# Substitutions in an antibody Fv modelled against UPF0102 protein C4546_03240

The target is the UPF0102 protein C4546_03240 from the Parcubacteria group, possibly a single domain of it. The site comprises a helix, the loop that follows it, and neighbouring strands and loops. The binder is an antibody Fv.

Target sequence: MFGRPISFCLGFSEINVGKTQIQGQRGEKLAAEYLQKQGLKIIAKNVRTPFGELDLVCKKGANWIFVEVKARNSKTFGNPEDALLGNKLGRLKQSIDWFVSTRNLSQAYQLDALLIENPEKAPKFLWLKNIS

Starting design: VH: QVQLQQSDAELVKPGASVKISCKASGYTFTKYAIHWVKQKPEQGLEWIGYIYPYNGLTKYNEKFKGKATLTADKSSSTAYMQLNSLTSEDSAVYFCKMSGRDYWGQGTTLTVSS VL: DIVMTQSQKFMSTSLGNRVSVTCKASQNLPEFAAWFQQKPGQSPKTLIYSADTRASGVPDRFTGSGSGTDFTLTINNVQSEDLAEYFCQQTVGDEQTFGGGTKLEIK

Predicted complex (target, then binder):
Amino acid sequence: MFGRPISFCLGFSEINVGKTQIQGQRGEKLAAEYLQKQGLKIIAKNVRTPFGELDLVCKKGANWIFVEVKARNSKTFGNPEDALLGNKLGRLKQSIDWFVSTRNLSQAYQLDALLIENPEKAPKFLWLKNIS
Amino acid sequence: QVQLQQSDAELVKPGASVKISCKASGYTFTKYAIHWVKQKPEQGLEWIGYIYPYNGLTKYNEKFKGKATLTADKSSSTAYMQLNSLTSEDSAVYFCKMSGRDYWGQGTTLTVSS
Amino acid sequence: DIVMTQSQKFMSTSLGNRVSVTCKASQNLPEFAAWFQQKPGQSPKTLIYSADTRASGVPDRFTGSGSGTDFTLTINNVQSEDLAEYFCQQTVGDEQTFGGGTKLEIK
Repeated sequence: MFGRPISFCLGFSEINVGKTQIQGQRGEKLAAEYLQKQGLKIIAKNVRTPFGELDLVCKKGANWIFVEVKARNSKTFGNPEDALLGNKLGRLKQSIDWFVSTRNLSQAYQLDALLIENPEKAPKFLWLKNIS
Repeated sequence: QVQLQQSDAELVKPGASVKISCKASGYTFTKYAIHWVKQKPEQGLEWIGYIYPYNGLTKYNEKFKGKATLTADKSSSTAYMQLNSLTSEDSAVYFCKMSGRDYWGQGTTLTVSS
Repeated sequence: DIVMTQSQKFMSTSLGNRVSVTCKASQNLPEFAAWFQQKPGQSPKTLIYSADTRASGVPDRFTGSGSGTDFTLTINNVQSEDLAEYFCQQTVGDEQTFGGGTKLEIK
């Protein structure tokens, strides 16, 4: 449906650090559960790389799917692709390239985003596939 | 097509150093790590480490720290492994490999002999 | 460090039989296990990625299975060209560890 809003800023995290950290943990747990129900196998969470962190590393059949999770209380509309453009997207791609090449994985992968509105109350999910 | 071409076999004396090369072609050299693997005669495979040519980042198996030094030259698309202070325990075939489709070099035989 | 153990160094079988090569990890490896075949004088060749995904060009009589700490490479209808050494591998972090290998022979 609508790819709204972005907050590419994890951003509400800078405003409410403690609250955003807890909300991020809940958001990633919700994301994992949602994606499992959609048929993805969750292989790893919160993988640190020299280029940044990978939120969820997933697999569906032979396909590797990397999912960036964004959770927020709905405030702003925006195109999620616009939110991921630029340096952030480049660093995510670099993190994935490093991860794949150091773990002897298939070269083929998919980078997705999962937006979660209102993670504390009746969460709504927007899964954006192939954002790279 | 992807190819990893390694340098020729080496016969060296104990205490010497050797530098084995792995020239890559058919893909973007900086996109994938080059891993190095040791195989002694009639024995298994032992991972030495990798170099990520994008930024020169290396990772070593603890057993090979101080023994092996991994480098890469972006301009020639060539990865190198230097082995220092050679002993007979270093006699082996050494492979470079690129992840993904798992391309392997042909191997470089090192013989350390007094 | 993750240790990969192939407890059987040698296995014997007959043409046409089914054989299973096993590998035990010292800790959980969800999808970060692989299997390699190496024939004498050759570089290793990947058979299985990610525990159960067959590499391109590998016959369907080779299957990978297992999860957690126990992984199996099964060769159905063994052919003469399957006589080789088989290694498992883990790649959970950015480090790699190989099993000790299992040599497959025909009687």

HC and LC mark the binder's heavy and light chains, and residues are numbered sequentially along each chain rather than by an antibody scheme. All structures and outcomes are computed, so each ranking reflects a predicted interface and not an experiment. Each design is made from, and compared with, the best design so far.

## HC CDR3 and the end of the target helix

Design 1 combines HC p.Ser99Thr and HC p.Gly100Thr in CDR3, and it ranks higher than the start. Thr99 keeps the serine's packing and backbone-directed hydrogen bond at target Ser101, and also packs against target Asn104. Thr100, like the glycine, only grazes the target loop. Elsewhere, HC Tyr32 gains contact with target Val100, and LC Thr91 with target Asn104. The branched threonines may fill space and stiffen CDR3, although their contributions cannot be separated. Both are carried forward.

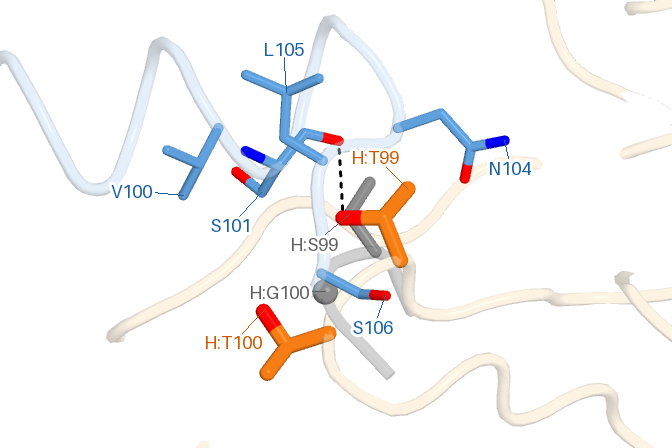
HC p.Ser99Thr and HC p.Gly100Thr near target Val100, Ser101 and Asn104 to Ser106, with the old binder laid onto the new pose, old side chains in gray, new ones in orange and target residues in blue. Throughout, dashed lines are the polar contacts of just the one model drawn; some don't hold up in repeat predictions, and the text doesn't count them.

## The aromatic flanks and the CDR3 loops

Design 2 pairs HC p.Tyr52Phe in CDR2 with LC p.Phe32Thr in CDR1, and predicted binding is essentially unchanged. HC Phe52 still packs against target Phe51 and Trp98 and adds Asp97, but lacks the hydroxyl that bonded to target Gln94. LC Thr32 gives up the ring's contacts, including target Ile43, Trp64, Phe99 and Leu105. It instead touches target Leu10 and bonds through its backbone to target Asn104. New contacts may offset the losses, and neither substitution is kept.

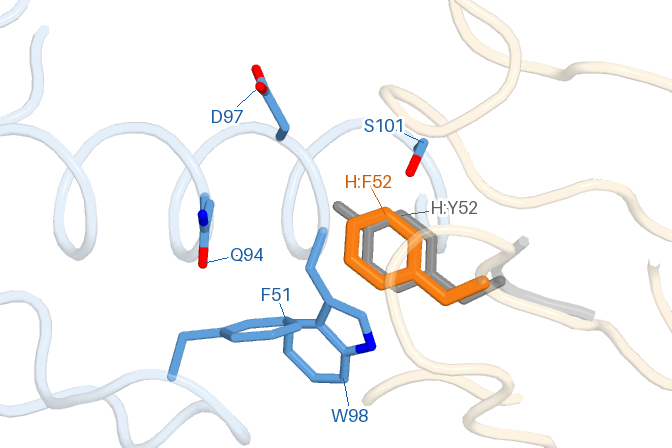
HC p.Tyr52Phe with target Phe51, Gln94, Asp97, Trp98 and Ser101.

Design 3, LC p.Val92Asn in CDR3, ranks about level with the best design so far. The backbone of Val92 bonds to target Arg103, whereas Asn92 makes no lasting contact. LC Gly93 supplies such a bond instead, which may compensate. LC Glu31 also loses its salt bridges to target Lys41 and Lys59, without evident net cost. Valine stays.

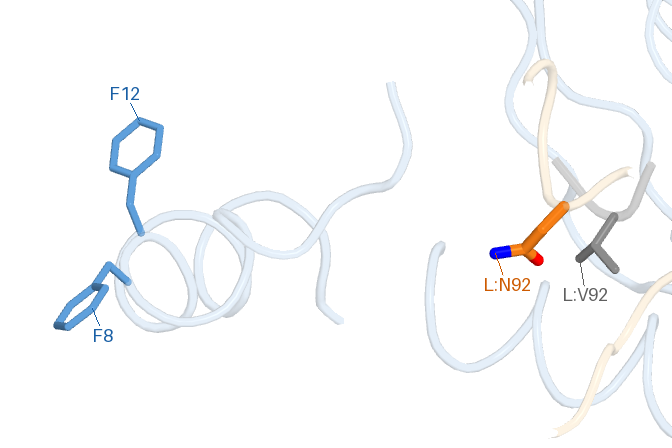
LC p.Val92Asn with target Phe8 and Phe12.

In design 4, HC p.Arg101Leu in CDR3 improves predicted binding. The arginine has no consistent partner, while the leucine packs against target Gln107. Its neighbour HC Thr100 now bonds to the backbone of target Val100 and Ser101. Replacing a long, unpaired charge with a shorter nonpolar side chain plausibly lets the loop settle against the end of the helix. This becomes the best design so far.

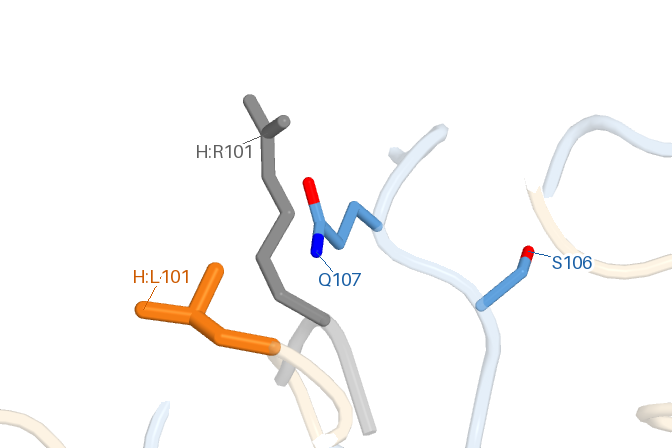
HC p.Arg101Leu with target Ser106 and Gln107.

## The light chain and the loop after the helix

With LC p.Val92Ile, design 5 is about as likely to bind, by the model. Ile92 only brushes target Arg103, without valine's backbone hydrogen bond. HC Lys97 and Thr99 gain bonds to target Asn104, while HC Thr99 and Thr100 lose theirs to the backbone of target Ser101. Together with design 3, this suggests that the side chain at LC 92 matters little. Valine is retained.

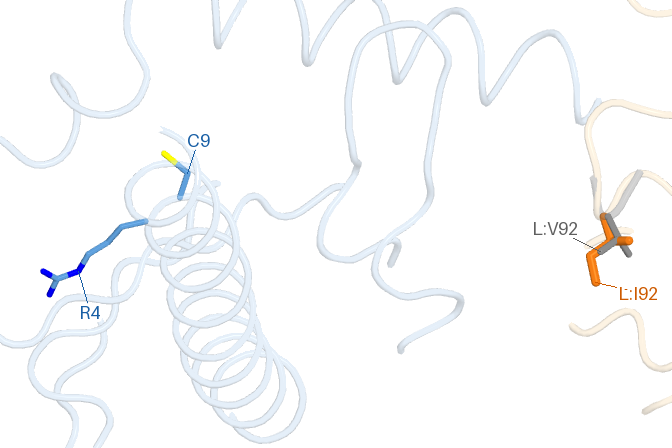
LC p.Val92Ile with target Arg4 and Cys9.

Design 6 carries LC p.Gln96Phe in CDR3 and ranks much lower. The glutamine makes only marginal contact with target Thr102, whereas the ring packs against target Thr102 and Arg103. Across the interface, however, HC Lys31 loses its salt bridge to target Asp97, and both it and HC Tyr32 stop packing there. A bulky ring near the junction of the two chains may shift how the helix sits, so the added local contact comes at a cost. It is discarded.

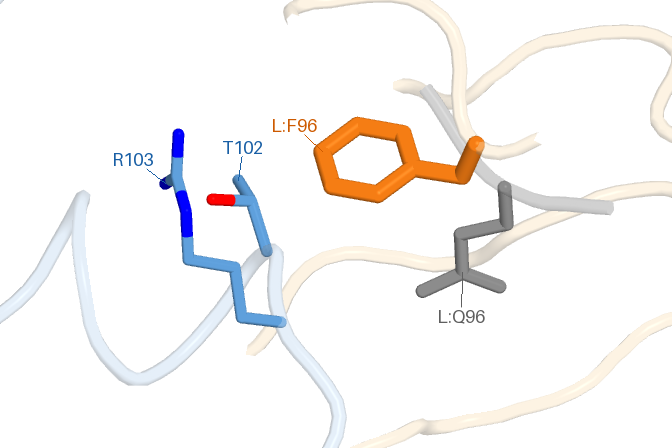
LC p.Gln96Phe with target Thr102 and Arg103.

Predicted binding is about the same for design 7, which has the framework substitution LC p.Tyr49Gln. The tyrosine lies against target Asn104, Leu105 and Ser106, which the glutamine scarcely reaches. HC Thr99 gains a bond to target Asn104 and HC Thr100 packs against target Gln107, perhaps making up the difference. Tyrosine remains.

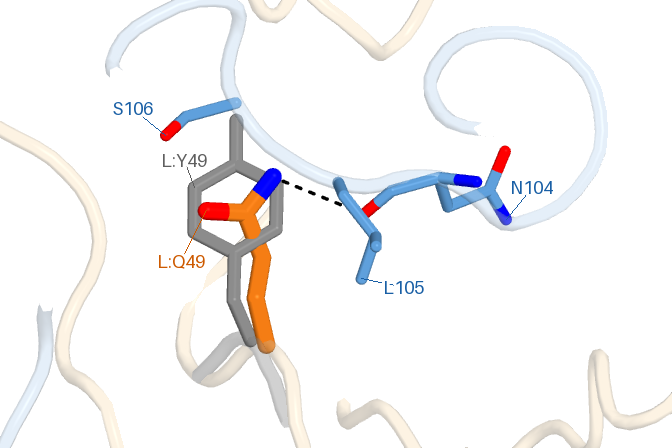
LC p.Tyr49Gln with target Asn104, Leu105 and Ser106.

Design 8 introduces LC p.Gly93Asp in CDR3, with no clear change in rank. Both glycine and aspartate only skim target Thr102 and Arg103. The carboxylate forms no salt bridge with the arginine, so placing an opposite charge nearby is apparently not enough. The substitution is not kept.

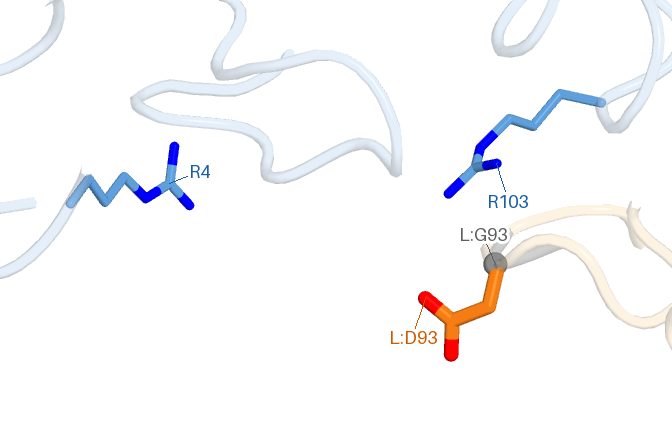
LC p.Gly93Asp with target Arg4 and Arg103.

Design 9, with LC p.Thr91Ser in CDR3, is more likely to bind, by the model. The threonine packs against target Arg103 and Asn104 and bonds to the backbone of Arg103. Serine keeps the Arg103 packing but bonds to the backbone of Asn104 instead. Removing the methyl group may let the hydroxyl find a better position, even though HC Tyr32 and Thr99 lose some packing. Ser91 is carried forward.

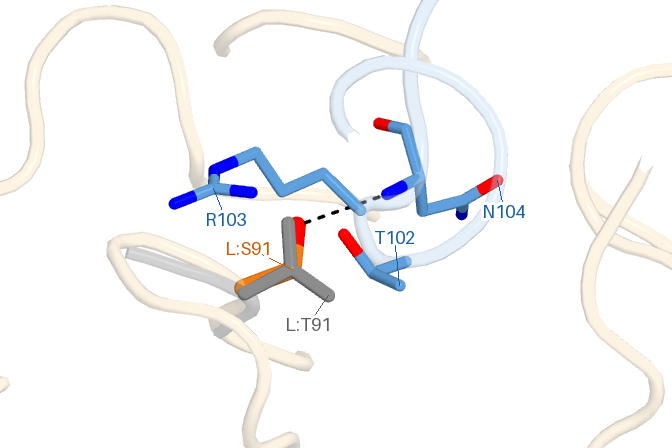
LC p.Thr91Ser with target Thr102, Arg103 and Asn104.

Design 10 joins HC p.Thr99Asp with LC p.Gly93Leu, and predicted binding is sharply reduced. HC Thr99 bonds to the backbone of target Ser101 and Arg103, whereas Asp99 merely packs against target Asn104. LC Leu93 gains a backbone bond to target Arg103, and the bond from LC Ser91 moves back to that residue. Aspartate cannot donate a hydrogen bond as a hydroxyl does, and its charge suits the exposed carbonyls at a helix end poorly. That is a plausible cause, but the leucine may also contribute. Both substitutions are dropped.

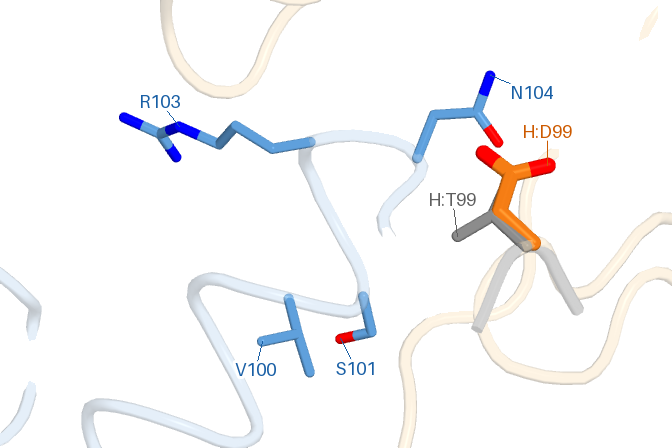
HC p.Thr99Asp with target Val100, Ser101, Arg103 and Asn104.

## The CDR2 loops and their surroundings

HC p.Tyr54Trp in CDR2 leaves design 11 at about the same rank. Either ring packs against target Phe51 and Gln94, so the larger indole finds no new partner. Tyrosine is retained.

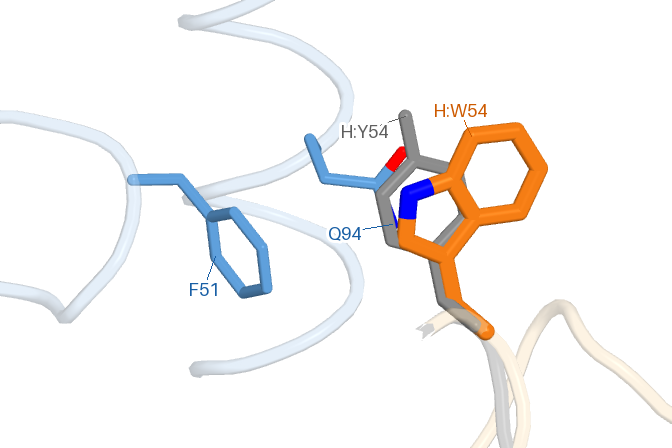
HC p.Tyr54Trp with target Phe51 and Gln94.

For design 12, LC p.Thr53Glu in CDR2, predicted binding is effectively unchanged. The threonine hardly reaches target Lys59 and Ala62, while the glutamate forms a salt bridge with the former and packs against the latter. LC Glu31 loses its own bridge to that lysine, so the new ion pair seems only to replace an old one. Threonine stays.

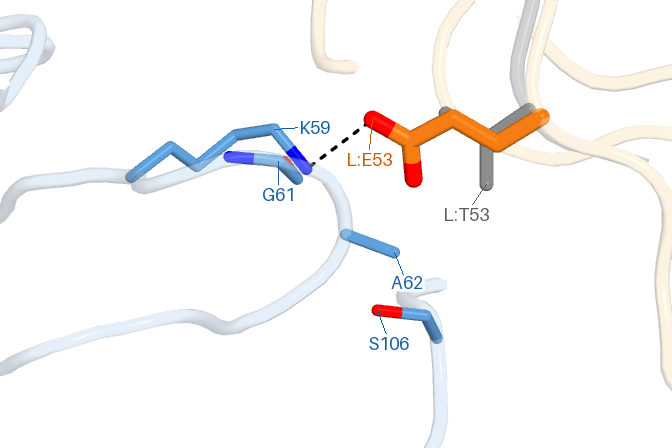
LC p.Thr53Glu with target Lys59, Gly61, Ala62 and Ser106.

Design 13 has HC p.Asn55Trp in CDR2 and ranks lower. Both side chains pack against target Phe51, but with tryptophan present, HC Tyr54 no longer does. The indole may crowd its neighbour off this small aromatic patch. Asparagine is kept.

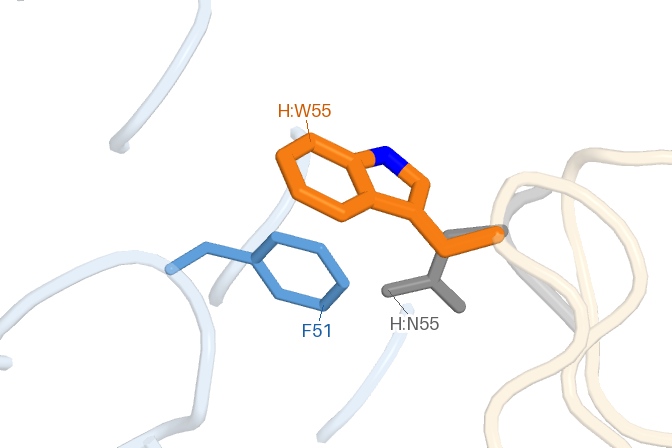
HC p.Asn55Trp with target Phe51.

Design 14 combines HC p.Tyr50Phe in CDR2 with HC p.Leu101Gln in CDR3 and is much less likely to bind, by the model. Phe50 still packs against target Thr102 but cannot make the tyrosine's hydrogen bond to target Trp98. Gln101 packs against and bonds to target Gln107, which the leucine holds through its backbone. HC Thr99 and Thr100 lose their bonds to the backbone of target Arg103 and Val100, respectively, and HC Tyr32 loses its bond to target Tyr109. The missing hydroxyl, an unsettled CDR3 or both could be responsible. Neither substitution is kept.

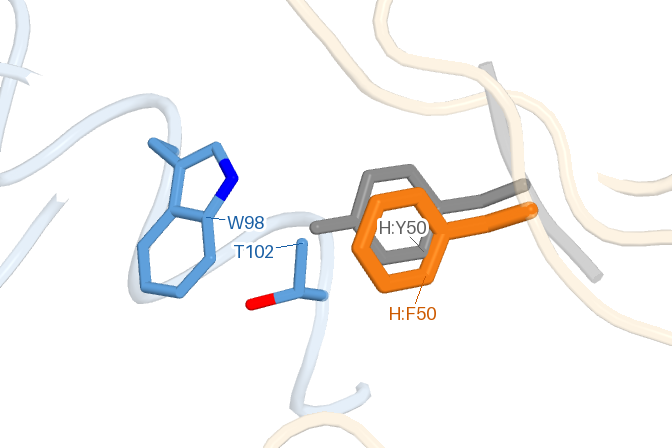
HC p.Tyr50Phe with target Trp98 and Thr102.

## The interface as a whole

The best design overall is design 9, which ranks far higher than the start and has a confidently predicted interface. It carries HC p.Ser99Thr, HC p.Gly100Thr, HC p.Arg101Leu and LC p.Thr91Ser.

Final design: VH: QVQLQQSDAELVKPGASVKISCKASGYTFTKYAIHWVKQKPEQGLEWIGYIYPYNGLTKYNEKFKGKATLTADKSSSTAYMQLNSLTSEDSAVYFCKMTTLDYWGQGTTLTVSS VL: DIVMTQSQKFMSTSLGNRVSVTCKASQNLPEFAAWFQQKPGQSPKTLIYSADTRASGVPDRFTGSGSGTDFTLTINNVQSEDLAEYFCQQSVGDEQTFGGGTKLEIK

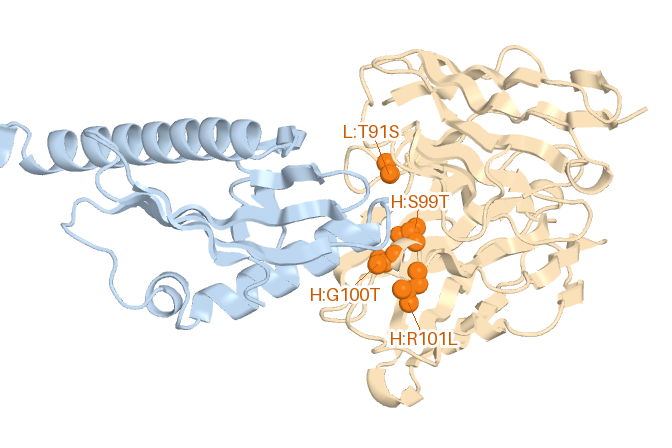
The whole final complex, with the target in pale blue, the binder in pale orange and side chains that differ from the start as orange spheres.

The predictions favor a binder that meets the backbone of target Val100 to Asn104 with small hydrogen-bonding side chains: threonines at HC 99 and 100, and serine at LC 91. Beside them, leucine is preferred to arginine at HC 101. HC Ala33 and His35 also hold target Ser101, HC Lys31 pairs with target Asp97, and HC Tyr50 bonds to target Trp98, although none of these is varied alone.

On the flanks, HC Tyr52 and Tyr54 cover target Phe51, LC Phe32 covers the hydrophobic patch around target Trp64, and LC Glu31 meets target Lys41 and Lys59. These regions appear more tolerant, as do LC 49 and 92, and extra acidic groups at LC 53 or 93 bring no predicted gain.

The predictions argue against bulky rings at LC 96 and HC 55. They also disfavor HC Asp99 with LC Leu93, and HC Phe50 with HC Gln101, each assessed only as a pair. Above all, they favor preserving the hydrogen bonds around the end of the target helix over adding bulk.